Biochemist: An arginine juts from a loop of the bacterial transcriptional regulator MraZ, in a site rich in basic side chains. Our target is the Pseudomonadota protein, and its partner is a 93-residue minibinder.

Target: MFYGTTRLTMDDKHRLVIPARPRKKLMDMCGGEVVMTARTREHVLLYPQPEFEALLARLDRLPDLDQASNDFKLSFTANARDESIDRAGRLLLCSDLRERAGLVRSVMLVGRGNRFELWDEARWNAEAQARDEREGTAQLPPDVISGFRL

Starting binder: SSKAARKKKTAALLKKFKKFSEKNKKEVLRALAEMSLKEVGSEESPEDFGFEDVDEEVMEEAFVLLAEDLFYSKNGKKYIKKVTKLVKAAAKQ

How do they meet?

Structural biologist: Every structure and binding outcome here is computed, not measured. That arginine, target R87, lies against the binder's third helix, which also reaches target K13, R15 and R90. The binder's second helix meets target D11, and the loop between these helices runs past target R7, V17 and A20.

Biochemist: What happens with E43->W, G50->N and D53->Y in that loop?

Structural biologist: Computed binding goes down. E43 paired with target R7, G50's backbone hydrogen-bonded to target R23, and D53 grazed target K24. The variant has no reliable placement, so its contacts are unknown, though tryptophan cannot supply the salt bridge.

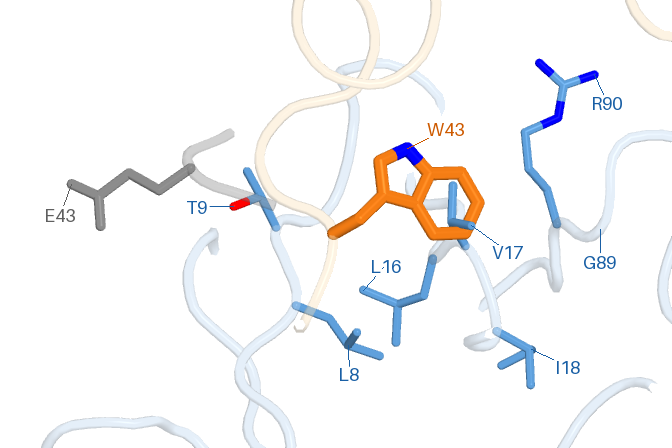
E43->W overlaid on the earlier pose near target L8, V17 and R90, with the old side chain gray, the new orange and target residues blue. Throughout, dashed lines are the polar contacts of just the one model drawn; the description keeps to bonds found in a majority of the models.

Biochemist: And D69->Q, in the third helix?

Structural biologist: It is predicted to be damaging. D69 formed salt bridges with target K13, R15 and R90. No dependable complex emerges with glutamine, which is polar but uncharged, suggesting that this basic cluster needs a negative partner.

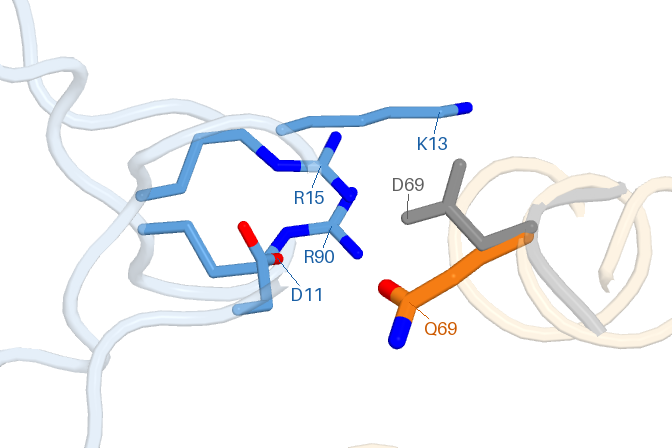
D69->Q on the earlier pose, beside target D11, K13, R15 and R90.

Biochemist: How about the loop changes S42->L and G50->D?

Structural biologist: The modelled interaction gets weaker, and the binder's position becomes uncertain. S42 only brushed target T9, while G50's backbone bonded to target R23. Glycine allows backbone angles that other residues resist, which may matter here, but neither change is isolated.

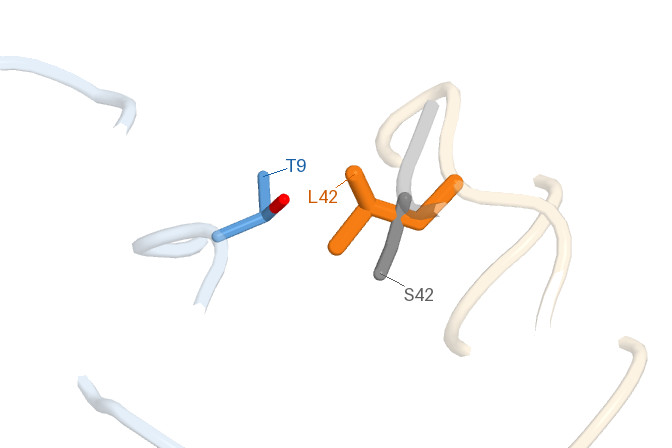
S42->L superimposed on the earlier pose beside target T9.

Biochemist: What does D69->A do?

Structural biologist: It is predicted to be deleterious, with no trustworthy docking. A methyl group cannot replace the salt bridges to target K13, R15 and R90. Since alanine and glutamine both fall short, lost charge is the likely common cause.

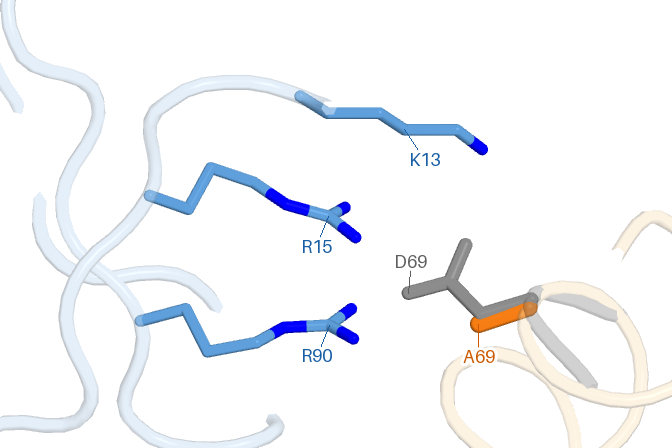
D69->A on the earlier pose, facing target K13, R15 and R90.

Biochemist: And A62->L, in the same helix?

Structural biologist: Computed binding falls. Alanine lightly touched target R87 and A88. Leucine may be too bulky so near that loop, although without a credible arrangement this remains an inference.

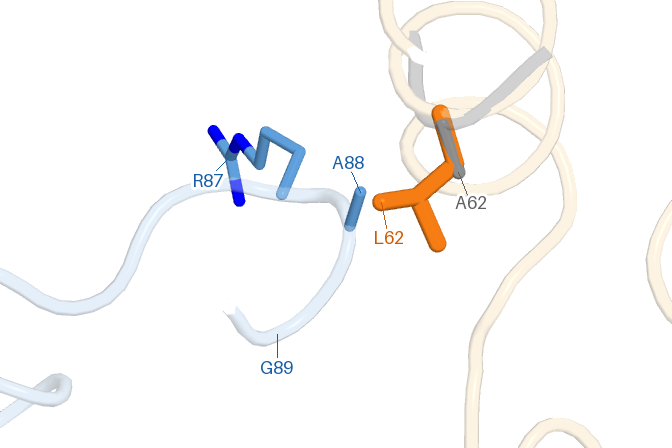
A62->L overlaid on the earlier pose near target R87, A88 and G89.

Biochemist: Suppose D48->Y, F49->I and L65->Q come together?

Structural biologist: The set is predicted to be damaging. In the binder's loop, D48 bonded backbone to backbone with target A20, and F49 rested on target V17. Helical L65 covered target D86, R87 and A88. Poorer nonpolar packing is plausible, but the new geometry is unresolved. The start remains the running best.

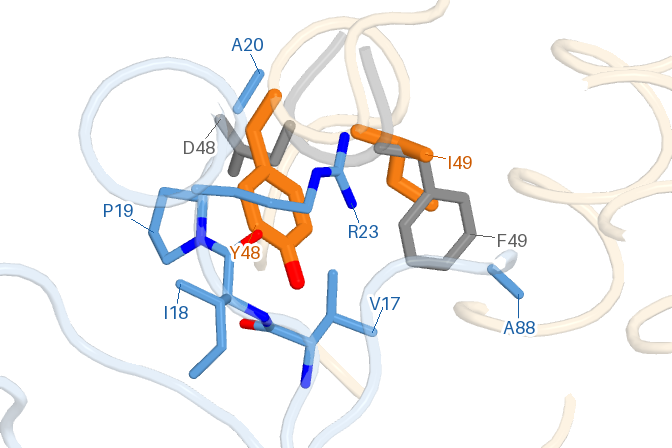
D48->Y and F49->I on the earlier pose, near target V17, A20 and R23.

Biochemist: What about V40->I in the second helix, with V58->D in the third?

Structural biologist: The modelled interaction gets stronger, making this the running best. I40 keeps valine's contact with target D11 and backbone hydrogen bond to target R105, and the larger side chain reaches target T9. D58 still lies against target R87 and adds a salt bridge. Binder E44 also gains contact with target R7, and binder F49 with target I18 and P19. Either change could be responsible.

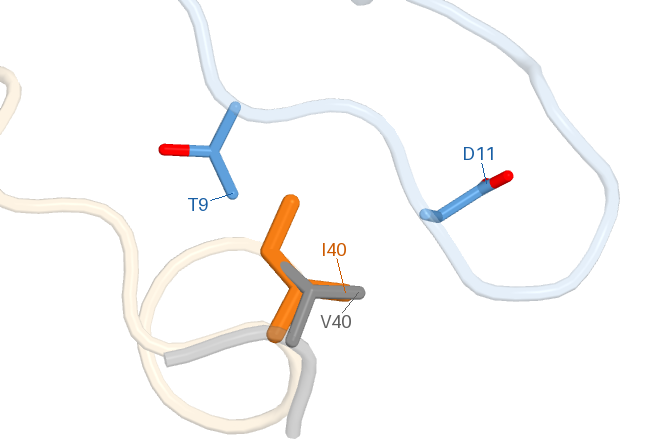
V40->I beside target T9 and D11.

Biochemist: On that background, how does E44->Q fare?

Structural biologist: It is predicted to be beneficial and is carried forward. The loop glutamate leaned on target R7, whereas glutamine lies against target L8 and hydrogen-bonds to target V17's backbone. An amide can donate a hydrogen bond where a carboxylate cannot, which may explain the gain. Nearby, binder D48 picks up target P19, while binder F49 leaves target I18 and P19 and forms a backbone bond to target R23 as binder G50 loses its own.

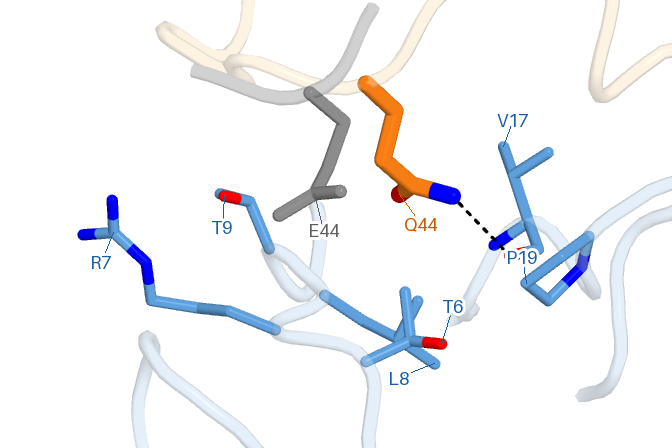
E44->Q among target R7, L8, V17 and P19.

Biochemist: What comes of A62->Y with D69->E?

Structural biologist: Computed binding drops sharply. Tyrosine presses on target R87 and A88, which alanine merely skimmed, and bonds to R87's backbone. However, binder L65 loses both residues, and binder D58 loses its packing on R87. E69 holds target R15 and R90 but not K13. The ring may displace its neighbours, and the longer acid may fit the cluster poorly.

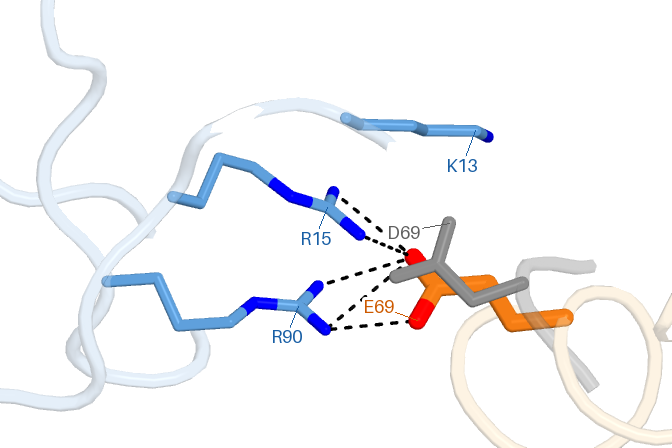
D69->E with target K13, R15 and R90.

Biochemist: And I40->S with L65->D?

Structural biologist: The modelled interaction gets much weaker. Serine keeps target D11 and gains a backbone bond to target D12, but gives up target T9 and R105. D65 trades leucine's packing for a salt bridge to target R90, close to the like charge of target D86. Despite some new contacts elsewhere, binder D48 loses target P19 and A20. Repulsion and lost packing could both contribute.

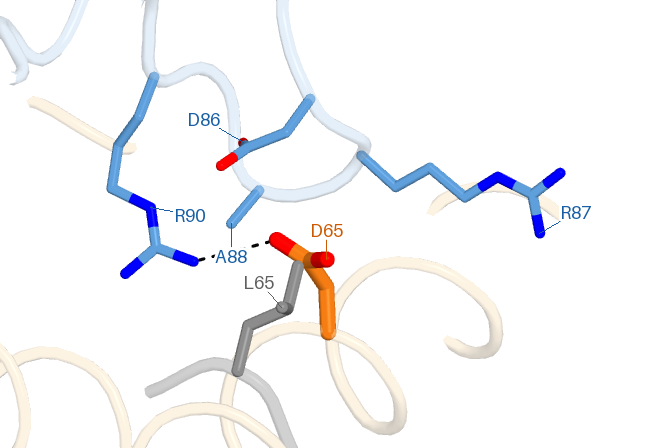
L65->D near target D86, R87, A88 and R90.

Biochemist: How do I40->D and F49->W do?

Structural biologist: They are predicted to be severely damaging, leaving no convincing binding mode. I40 lay against target T9 and D11, and F49 against target V17. Aspartate might repel D11, and tryptophan might be too large for its place.

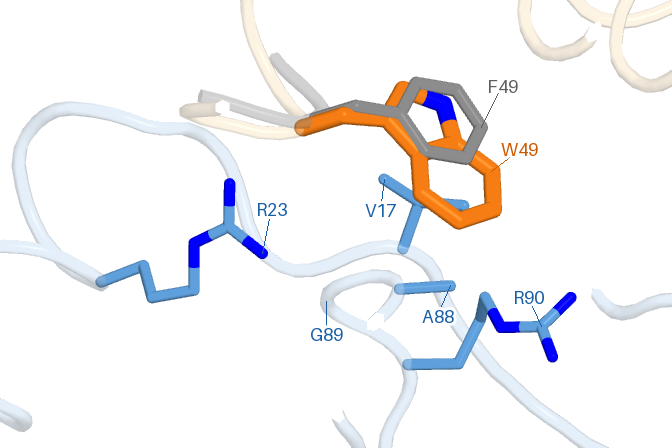
F49->W superimposed on the earlier pose near target V17, R23, A88 and R90.

Biochemist: What of E43->F, E47->V and D48->N, all in the loop?

Structural biologist: Computed binding goes down steeply. E43 paired with target R7, E47 hardly reached target A20, and D48 engaged target P19, A20 and R23. The variant cannot be placed reliably, but stripping acids from a loop facing a basic surface is probably costly.

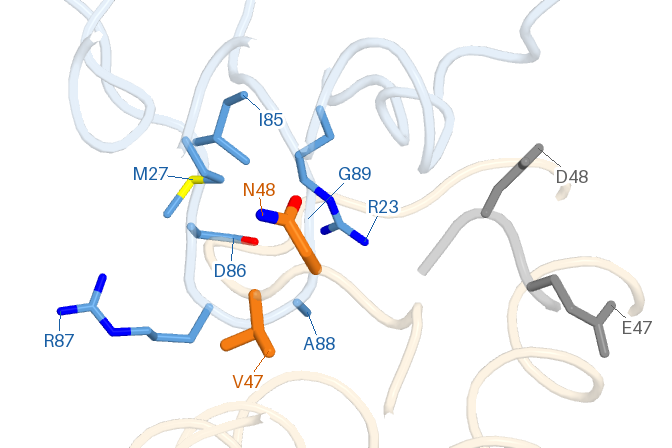
D48->N and E47->V on the earlier pose, with target R23, M27, D86 and R87.

Biochemist: And F49->L, A62->F and D69->E?

Structural biologist: That combination is predicted to be deleterious. L49 keeps target V17 and adds target A88 and R90, but lacks the backbone bond to target R23. F62 settles on target R87 and A88 as binder L65 loses them, and E69 again misses target K13. This echoes the tyrosine variant, so added contacts may come at a neighbour's expense.

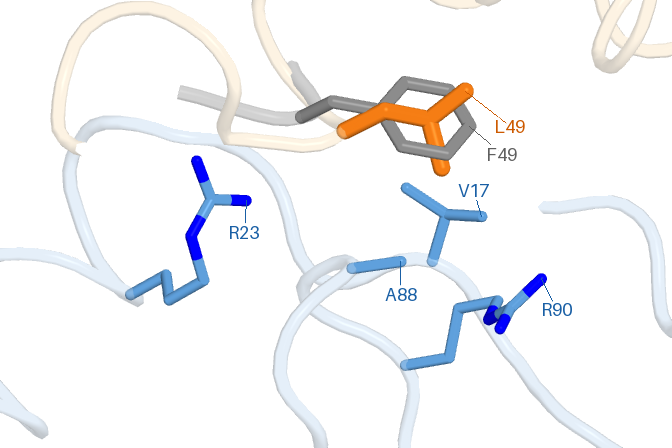
F49->L among target V17, R23, A88 and R90.

Biochemist: What does S42->N do alone?

Structural biologist: The modelled interaction weakens. Serine and asparagine both rest against target T9 from the loop, so the contacts do not explain the difference.

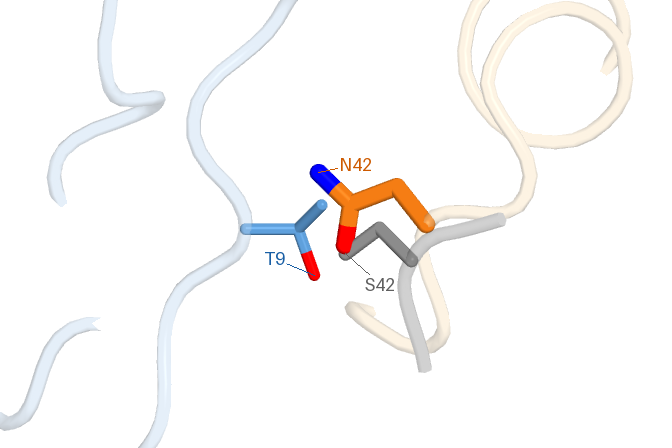
S42->N beside target T9.

Biochemist: And S42->M with E61->D?

Structural biologist: The pair is predicted to be strongly deleterious, with no well-defined complex. S42 touched target T9, while E61, in the third helix, lay along target R87 and formed a salt bridge with it. Aspartate may fall short of that arginine, or methionine may crowd T9.

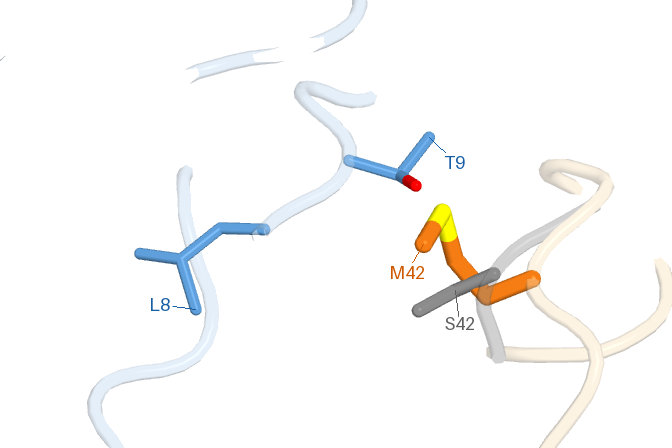
S42->M overlaid on the earlier pose near target L8 and T9.

Biochemist: How about D58->E?

Structural biologist: It is predicted to be about neutral, so the running best keeps D58. Glutamate retains the salt bridge to target R87 without the packing, suggesting some latitude at this position.

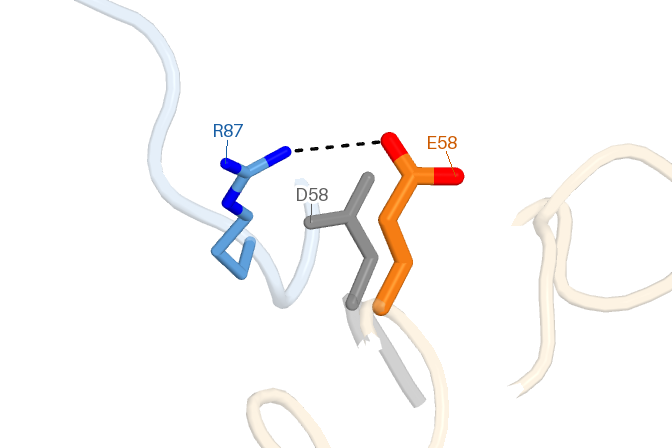
D58->E facing target R87.

Biochemist: What happens with E43->D, F49->Y and D58->V?

Structural biologist: Computed binding goes up, and this becomes the running best. The shorter D43 still pairs with target R7. Y49 preserves the aromatic contact with target V17 and the backbone bond to target R23. V58, the starting residue, stays against target R87 without a salt bridge, so that bridge appears dispensable. The contacts do not reveal which change helps.

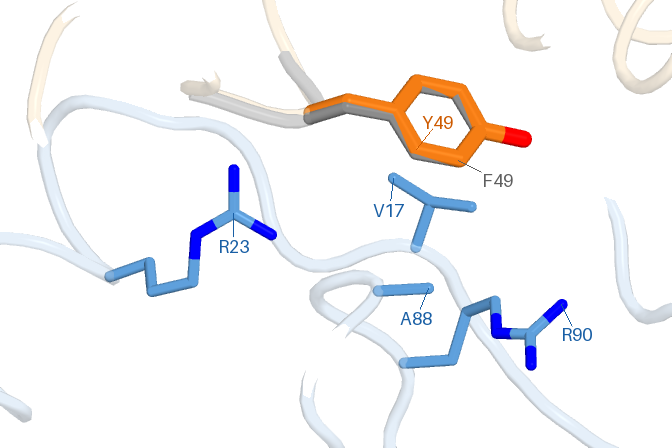
F49->Y among target V17, R23, A88 and R90.

Biochemist: And I40->T with D69->Y?

Structural biologist: The modelled interaction becomes far weaker. Threonine keeps the contacts with target D11 and R105 and also touches target T9. Tyrosine rests on target D11, and the salt bridges to target K13, R15 and R90 vanish. The earlier single changes at 69 make lost charge the likelier cause, though threonine may contribute.

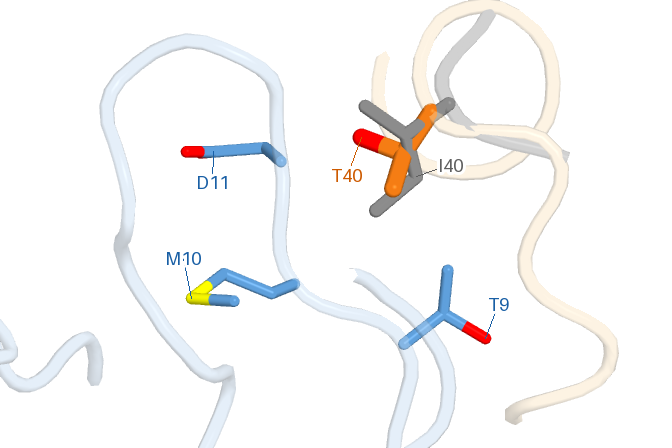
I40->T beside target T9, M10 and D11.

Biochemist: Which design ranks highest overall?

Structural biologist: The one carrying V40->I, E43->D, E44->Q and F49->Y. Its predicted binding is far better than the start's, and its interface is modelled with confidence.

Final binder: SSKAARKKKTAALLKKFKKFSEKNKKEVLRALAEMSLKEIGSDQSPEDYGFEDVDEEVMEEAFVLLAEDLFYSKNGKKYIKKVTKLVKAAAKQ

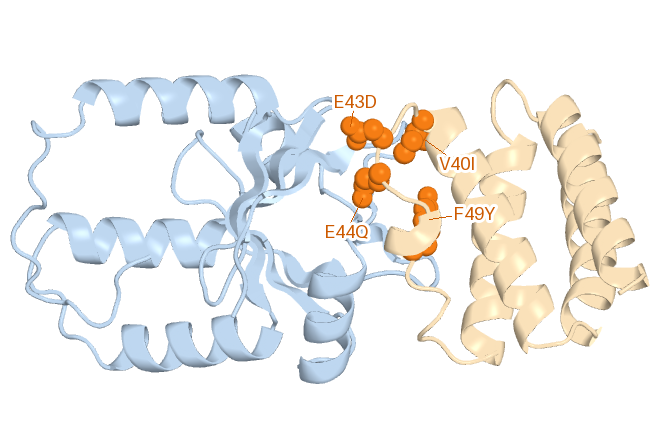
The whole final complex, with the target pale blue, the binder pale orange and side chains that differ from the start as orange spheres.

Biochemist: So what does this target want from a binder?

Structural biologist: The predictions favor well-placed acids: aspartate at 69 for target K13, R15 and R90, glutamate at 61 for target R87, and an acid at 43 for target R7. At 44 they prefer glutamine, whose amide can bond to target V17's backbone. Single changes support the choices at 69 and 44, while those at 43 and 61 rest on contacts and combined changes.

For packing, they favor isoleucine at 40 against target D11, tyrosine or phenylalanine at 49 against target V17, and leucines at 65 and 66 over target A88. Binder D48 ties the loop to target A20 and R23 through its backbone, and position 58 accepts valine or an acid.

They disfavor removing the charge at 69 and enlarging binder A62 or S42. With less certainty, because these changes come in combinations, they also argue against glutamate at 69, polar residues at 40 or 65, and replacing binder G50.